User: The target is a Cro/C1-type HTH DNA-binding domain-containing protein from Deinococcus.

Target sequence: MTTGGGKYTARVTFRELLETRGLSAYRVATEGRGTVSRNAVYALARGEVDRVDLGTLGKLADVLERLTGDRVTVGDLLTLERTP

Starting minibinder: NRYSPAFLAALKARFITKAVRSLGVSREQAERFFDEFIEGDDDGNSTADDLHDAIVDYAKEQMQ

The predicted pose of the binder on its target:
């Protein structure tokens, strides 16, 4: 039975990305020294944020590309989850 | 850096408990990992939780 219209929540998926890529938040924070703070990296890894600056996302993606050699998309870091 | 002795003492105790229980290292090894990390750390503005998690990650890398 569908109630008409779903409900979306946003979630940070950075921890899942770290696990999939075999990275630690420590390695990301170390590589990102001077551009992203250790506080930001660990808060994102724990999912303890209710907002993320667009600049922070860009800088984090730069760090992740350096570590992995792969392009990074917003979908790698954030998801929208729909419930019926 | 900016961490007070009281902050570091509390954090060290927390880390040692975690490292012994979860990483299987001796208390003496955990103390060494903590001291090594703090001596080499150039970021004096971390919260206790962030610093703790970073030291745990450091210890894991040293055990490889």
């Amino acid at each position: 039975m569908t109630t008409g219209g779903g409900k979306y929540t946003a979630r940070v998926t950075f921890r899942e990305l770290l696990e999939t890529r075999g990275l630690s938040a420590y390695r990301v924070a170390t590589e990102g020294r001077g551009t992203v703070s250790r506080n930001a990296v660990y808060a994102l890894a724990r999912g303890e944020v209710d907002r993320v600056d667009l600049g922070t996302l860009g800088k984090l993606a730069d760090v992740l590309e350096r570590l992995t050699g792969d392009r990074v998309t917003v979908g790698d870091l954030l998801t929208l989850e729909r419930t019926p | 850096n900016r961490y007070s002795p009281a902050f570091l003492a509390a954090l060290k105790a927390r880390f040692i408990t975690k490292a012994v229980r979860s990483l299987g290292v001796s208390r003496e090894q955990a103390e060494r990992f903590f001291d090594e990390f703090i001596e080499g750390d150039d970021d004096g503005n971390s919260t206790a939780d962030d610093l703790h998690d970073a030291i745990v990650d450091y210890a894991k890398e040293q055990m490889q």

Reply: All structures here are computer models, and the effects on binding are predicted from them, not measured.

User: What does the replacement E61D do in the binder's third helix?

Reply: E61 has no contacts to go by, since the starting design has no reliable placement on the target. The replacement is predicted to weaken binding. D61 keeps the charge on a shorter side chain, but this variant cannot be placed either, so contacts offer no explanation. The starting design remains the current lead.

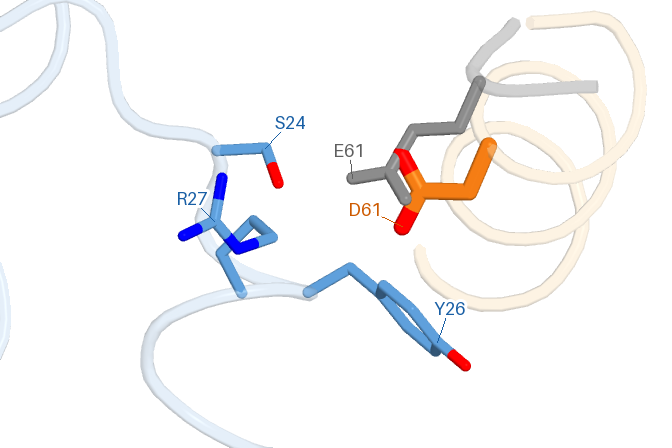
E61D is shown near target S24, Y26 and R27, with the old side chain gray, the new one orange and target residues blue. Here and below, any dashes link polar atoms that lie close in one sampled model; the text follows the consensus of the predictions, so the two can differ.

User: What about G44D, in the loop before that helix?

Reply: With the pose still uncertain, G44 has no assignable partner. This variant is predicted to bind better and becomes the current lead. D44 makes no consistent contact with the target, so any benefit may be indirect: aspartate could restrict the flexible loop or add attraction toward the target's arginines.

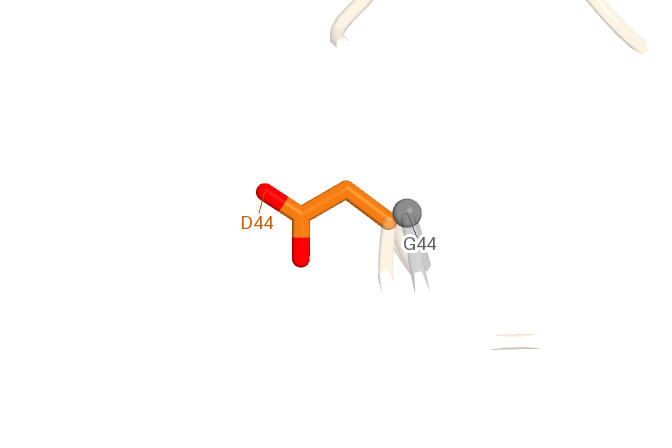
G44D is shown with no target residue close enough to draw.

User: And Y58W, in the third helix?

Reply: Y58 rests against target Y26. Tryptophan here is predicted to improve binding greatly, so it joins G44D in the current lead. W58 lies against the same tyrosine, and its larger ring system probably covers it better. Elsewhere, binder D50 gains a hydrogen bond to target N39, while binder E61 stops packing against Y26, so a small shift of the interface may contribute.

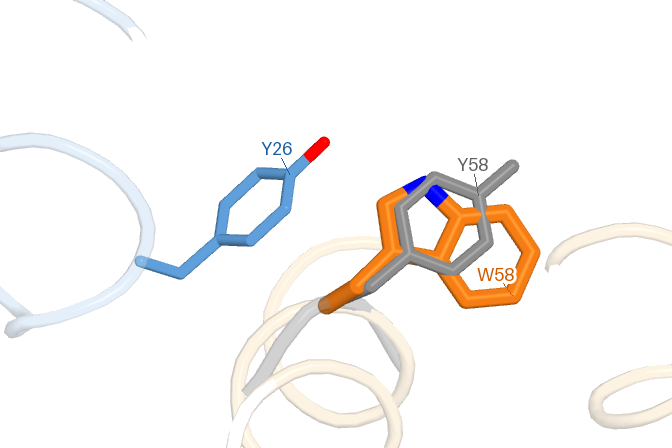
Y58W is shown beside target Y26.

User: How does D50T fare, earlier in that helix?

Reply: D50 packs against target R38 and Y42, hydrogen-bonds to N39 and forms a salt bridge with R46. The variant is predicted to bind far worse, and the current lead stays. No dependable pose emerges, plausibly because neutral threonine cannot replace the charge pairing with R46.

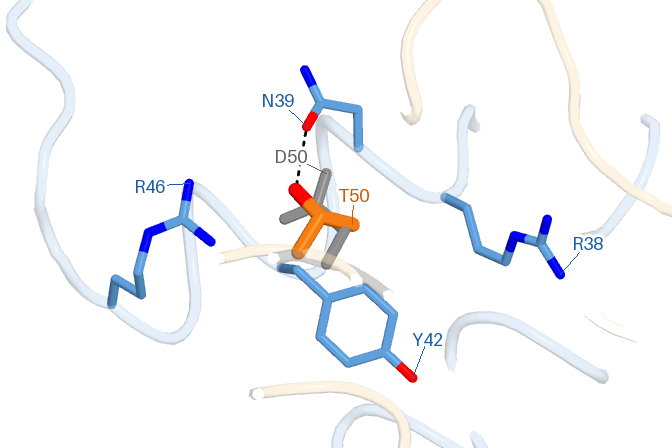
D50T is shown among target R38, N39, Y42 and R46.

User: What happens with D42Y in the binder's loop?

Reply: D42 forms a salt bridge with target R33. Tyrosine is predicted to impair binding severely and is not kept. The binder's position becomes uncertain, which suggests that an aromatic ring is a poor substitute for a negative charge beside this arginine.

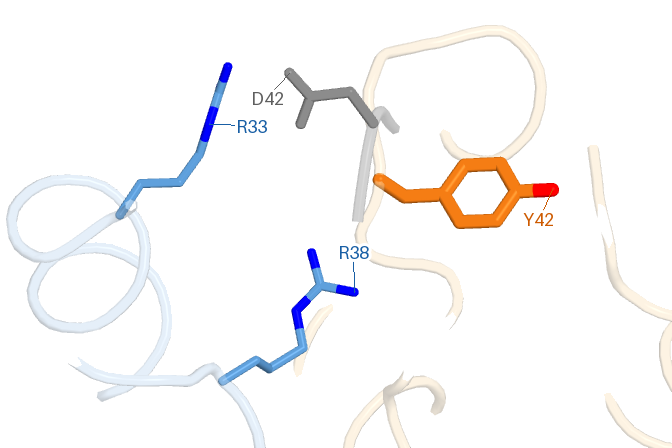
D42Y is overlaid on the earlier design's pose, near target R33 and R38.

User: What does E61Q do in the third helix?

Reply: In the current lead, E61 hydrogen-bonds to target S24. Binding is predicted to weaken sharply, so E61 stays. The variant has no reliable pose. Glutamine has a similar size and can still form hydrogen bonds, so charge may matter. The earlier E61D result hints that reach matters too, though it comes from a different background.

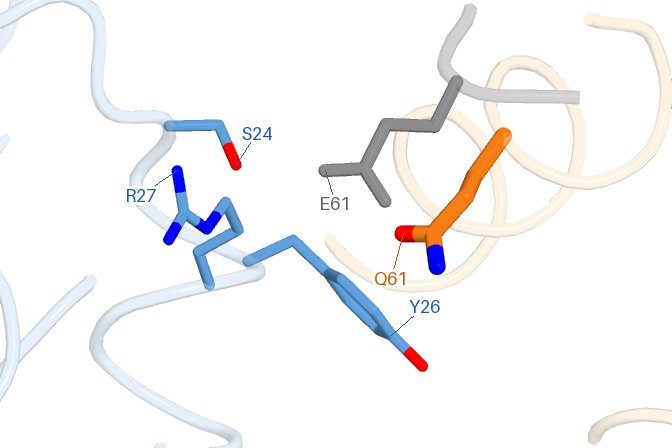
E61Q is shown near target S24, Y26 and R27.

User: Back in the loop, what about D41S?

Reply: D41 makes a salt bridge with target R38. With serine, the design is predicted to bind much worse and is set aside. The model no longer settles on a placement, probably because a short, neutral hydroxyl group cannot hold the arginine as a carboxylate does.

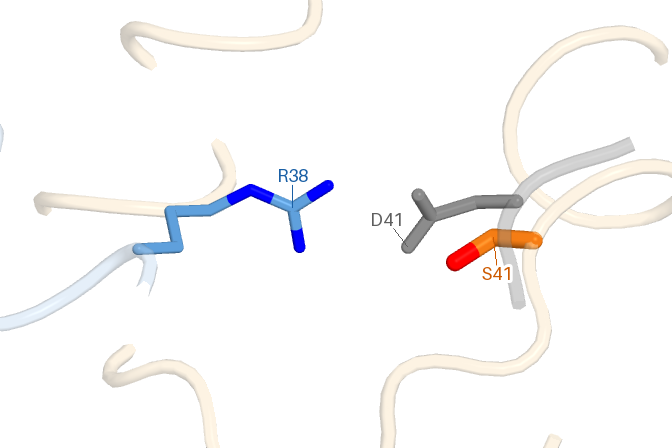
D41S is shown beside target R38.

User: And A54W, in the middle of the third helix?

Reply: A54 tucks against target R38 and Y42. This replacement is predicted to weaken binding greatly, leaving the current lead unchanged. New contacts cannot be assigned with confidence. A space that suits a methyl group probably has no room for tryptophan.

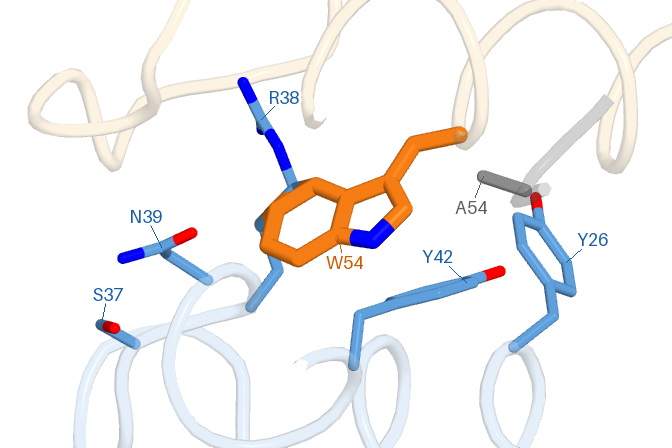
A54W is shown with target Y26, S37, R38, N39 and Y42.

User: How does the loop respond to D41Y?

Reply: This again removes the aspartate paired with target R38. The variant is predicted to bind far worse, so D41 is retained. No trustworthy pose is found. Small serine and large tyrosine fare alike, pointing to the lost charge as the likely common cause.

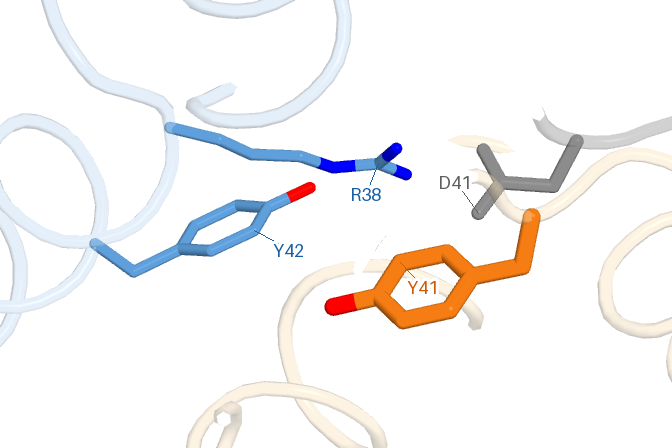
D41Y is shown near target R38 and Y42.

User: What about A54H in the third helix?

Reply: The alanine's methyl group sits against target R38 and Y42. Histidine is predicted to impair binding heavily and is dropped. The binder has no clear placement. Although smaller than tryptophan, this polar ring may still crowd those target side chains.

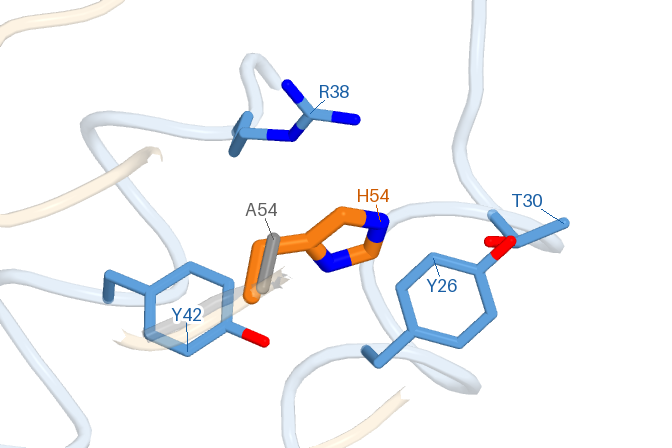
A54H is overlaid on the earlier design's pose, with target Y26, T30, R38 and Y42.

User: One helical turn along, what does D57F do?

Reply: D57 lies against target S24 and Y26, and hydrogen-bonds to the Y26 backbone and to Y42. Phenylalanine is predicted to weaken binding drastically, so the current lead stands. The pose becomes unreliable, presumably because a bulky nonpolar ring cannot accept those hydrogen bonds.

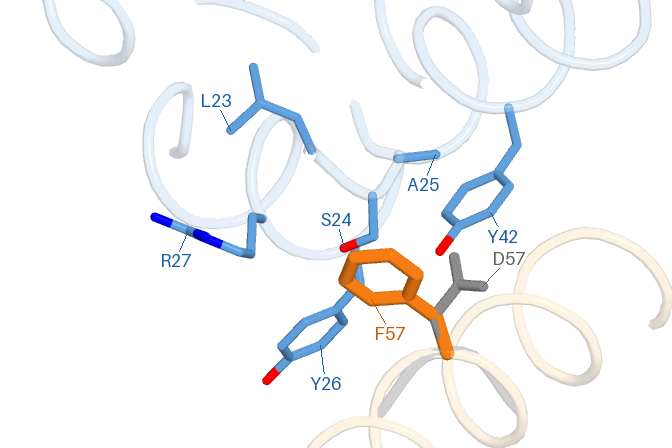
D57F is overlaid on the earlier design's pose, near target residues including S24, Y26 and Y42.

User: And D57E at the same position?

Reply: Here too the starting point is an aspartate hydrogen-bonded to target Y42 and the Y26 backbone. This variant is predicted to bind much worse and is not carried forward. It lacks a convincing pose even though the charge is preserved. The extra methylene probably pushes the carboxylate out of position, and a backbone partner has little freedom to follow.

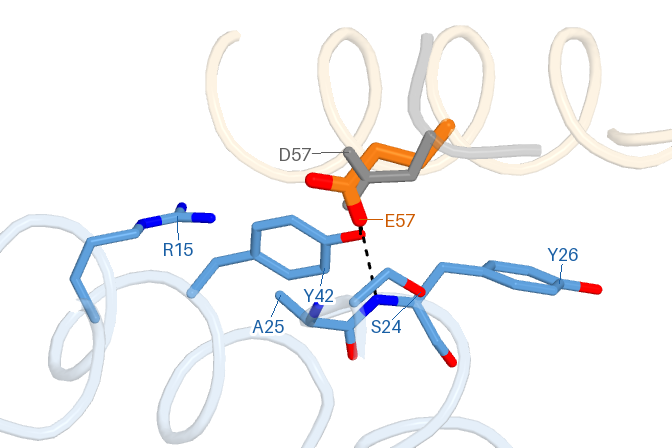
D57E is shown with target R15, S24, A25, Y26 and Y42.

User: What comes of A54V in that helix?

Reply: A54 contacts target R38 and Y42. Valine is predicted to impair binding severely, so alanine stays. The variant cannot be positioned reliably. Valine is less favorable in helices, but together with tryptophan and histidine it suggests a simpler explanation: there is little room beyond a methyl group.

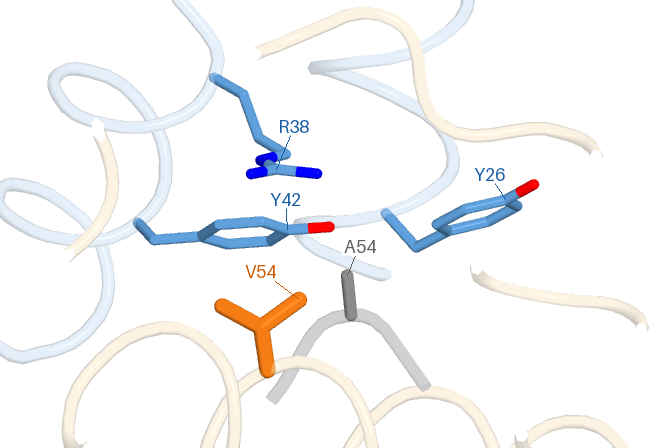
A54V is shown near target Y26, R38 and Y42.

User: How about D50A, a turn earlier?

Reply: D50 pairs with target R46, hydrogen-bonds to N39 and leans on R38 and Y42. The alanine variant is predicted to bind far worse and is discarded. Its placement is unresolved. Alanine suits a helix well, but that apparently cannot make up for losing the carboxylate's interactions.

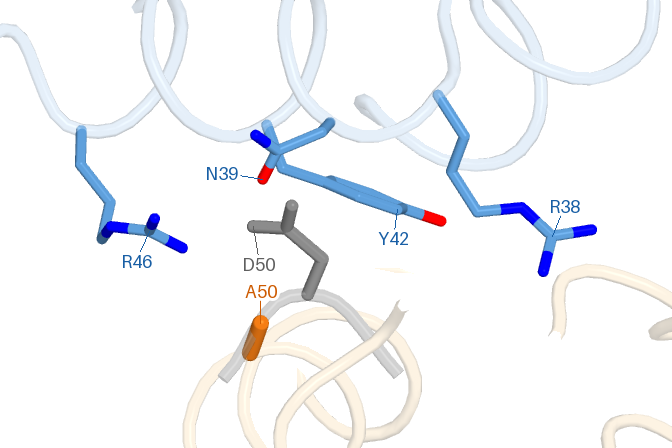
D50A is shown among target R38, N39, Y42 and R46.

User: What does D43E do in the loop?

Reply: D43 both packs against target R38 and forms a salt bridge with it. The replacement is predicted to weaken binding, so the current lead keeps D43. E43 still touches R38, but without the salt bridge. Binder D50 also loses its packing against R38, and its hydrogen bond to target N39 gives way to simple packing. The longer side chain may disturb the arrangement around the arginine.

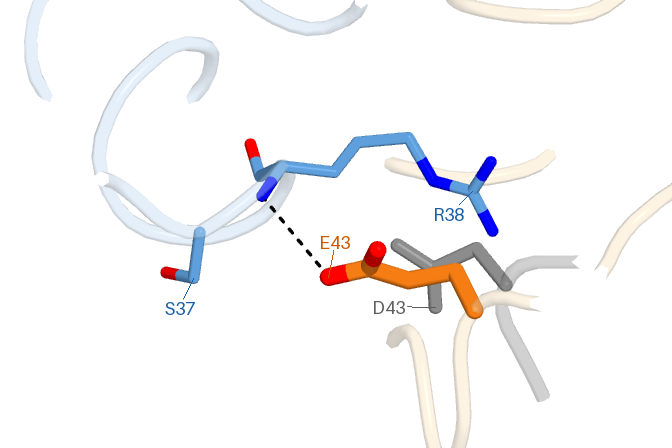
D43E is shown beside target S37 and R38.

User: And D53E, in the third helix?

Reply: D53 rests on target Y42 and forms a salt bridge with R46. Glutamate is predicted to impair binding greatly and is not adopted. E53 keeps both interactions, but binder D49 loses its backbone hydrogen bond to R46, and binder D50 no longer packs against target R38. Accommodating the added length may displace these neighbors, though the contacts only partly explain so large an effect.

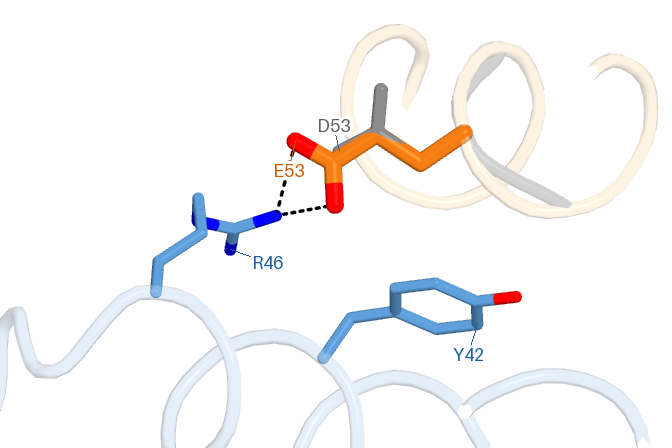
D53E is shown beside target Y42 and R46.

User: What happens with D50Y in the same helix?

Reply: D50 touches target R38 and Y42 while bonding with N39 and R46. Binding is predicted to weaken sharply, and the current lead is unchanged. No credible pose remains. Threonine, alanine and tyrosine differ widely in shape but all lack the negative charge, which is probably what this site needs.

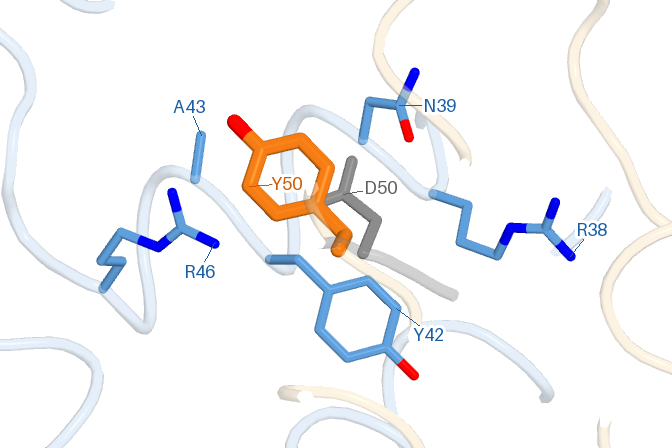
D50Y is shown with target R38, N39, Y42, A43 and R46.

User: What about G40Q, at the end of the second helix?

Reply: G40 has no persistent contact with the target. Glutamine is predicted to strengthen binding, and this variant becomes the current lead. Q40 only grazes target Y26, which explains little. Replacing a flexible glycine may instead steady the helix leading into the acidic loop.

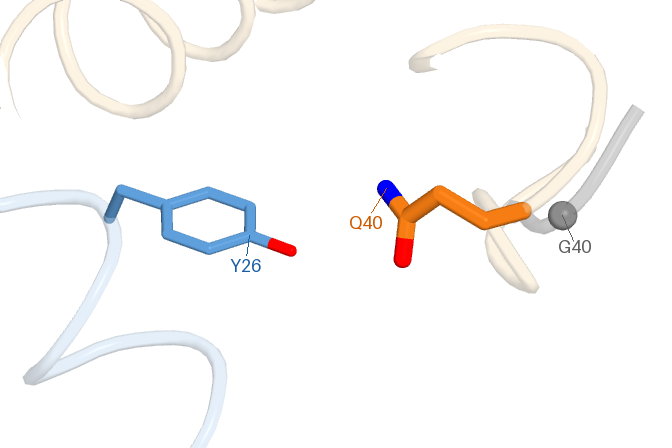
G40Q is shown near target Y26.

User: And D43W, in the loop?

Reply: In the current lead, D43 lies against target R38. The tryptophan variant is predicted to bind much worse and is not kept. It has no well-defined pose. Since glutamate is also unfavorable here, the position seems to prefer a short side chain, and losing the charge may add to the cost.

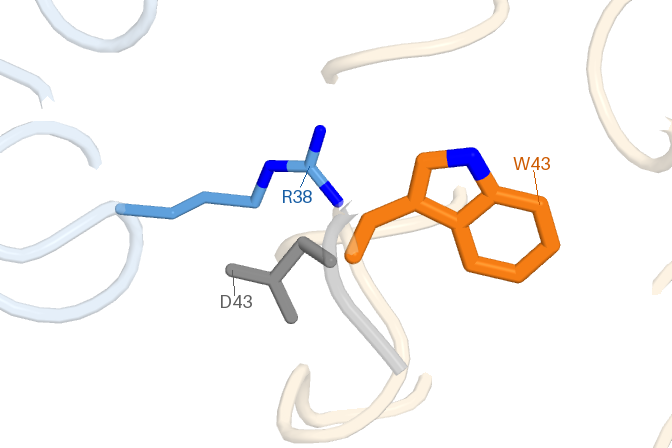
D43W is overlaid on the earlier design's pose, beside target R38.

User: Which design comes out best overall?

Reply: The one carrying G40Q, G44D and Y58W. It is predicted to bind far better than the starting design, and its interface is modelled with confidence.

Final sequence: NRYSPAFLAALKARFITKAVRSLGVSREQAERFFDEFIEQDDDDNSTADDLHDAIVDWAKEQMQ

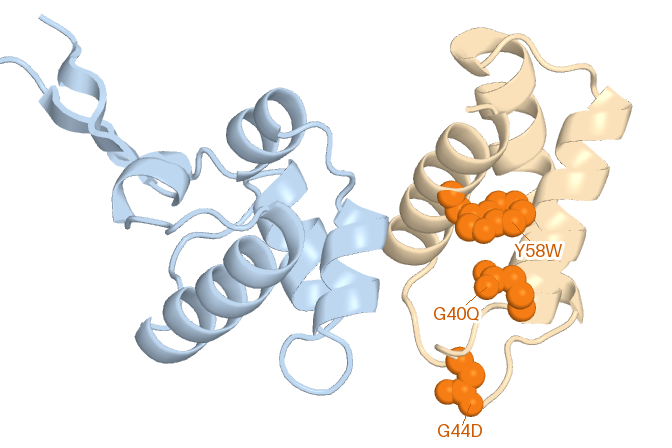
The final complex is shown with the target pale blue, the binder pale orange and side chains that differ from the start as orange spheres.

User: What does this target want from a binder?

Reply: The predictions favor precisely placed acidic side chains facing the target's arginines, with close packing around its tyrosines. The binder's third helix carries much of the interface. D50 and D53 pair with target R46, D50 also hydrogen-bonds to target N39, and D57 bonds to target Y42 and the Y26 backbone. Binder position 61 favors glutamate, which reaches target S24. Position 54 favors little alanine against target R38 and Y42, whereas position 58 favors tryptophan against target Y26, which binder F37 also contacts.

In the binder's loop, the predictions favor aspartates at 41 and 43 for target R38, and at 42 for target R33. Binder S46 and the D49 backbone add hydrogen bonds to target R38 and R46 respectively, though no variant tests those positions. Binder Q40 and D44 are preferred to glycine, perhaps for indirect support.

The predictions argue against removing the charge at binder positions 41, 42, 50 or 61, enlarging A54, or putting aromatic rings in place of the contacting aspartates. They also disfavor glutamate at 43, 53 and 57, where keeping the charge is not enough and the side chain apparently needs aspartate's shorter reach.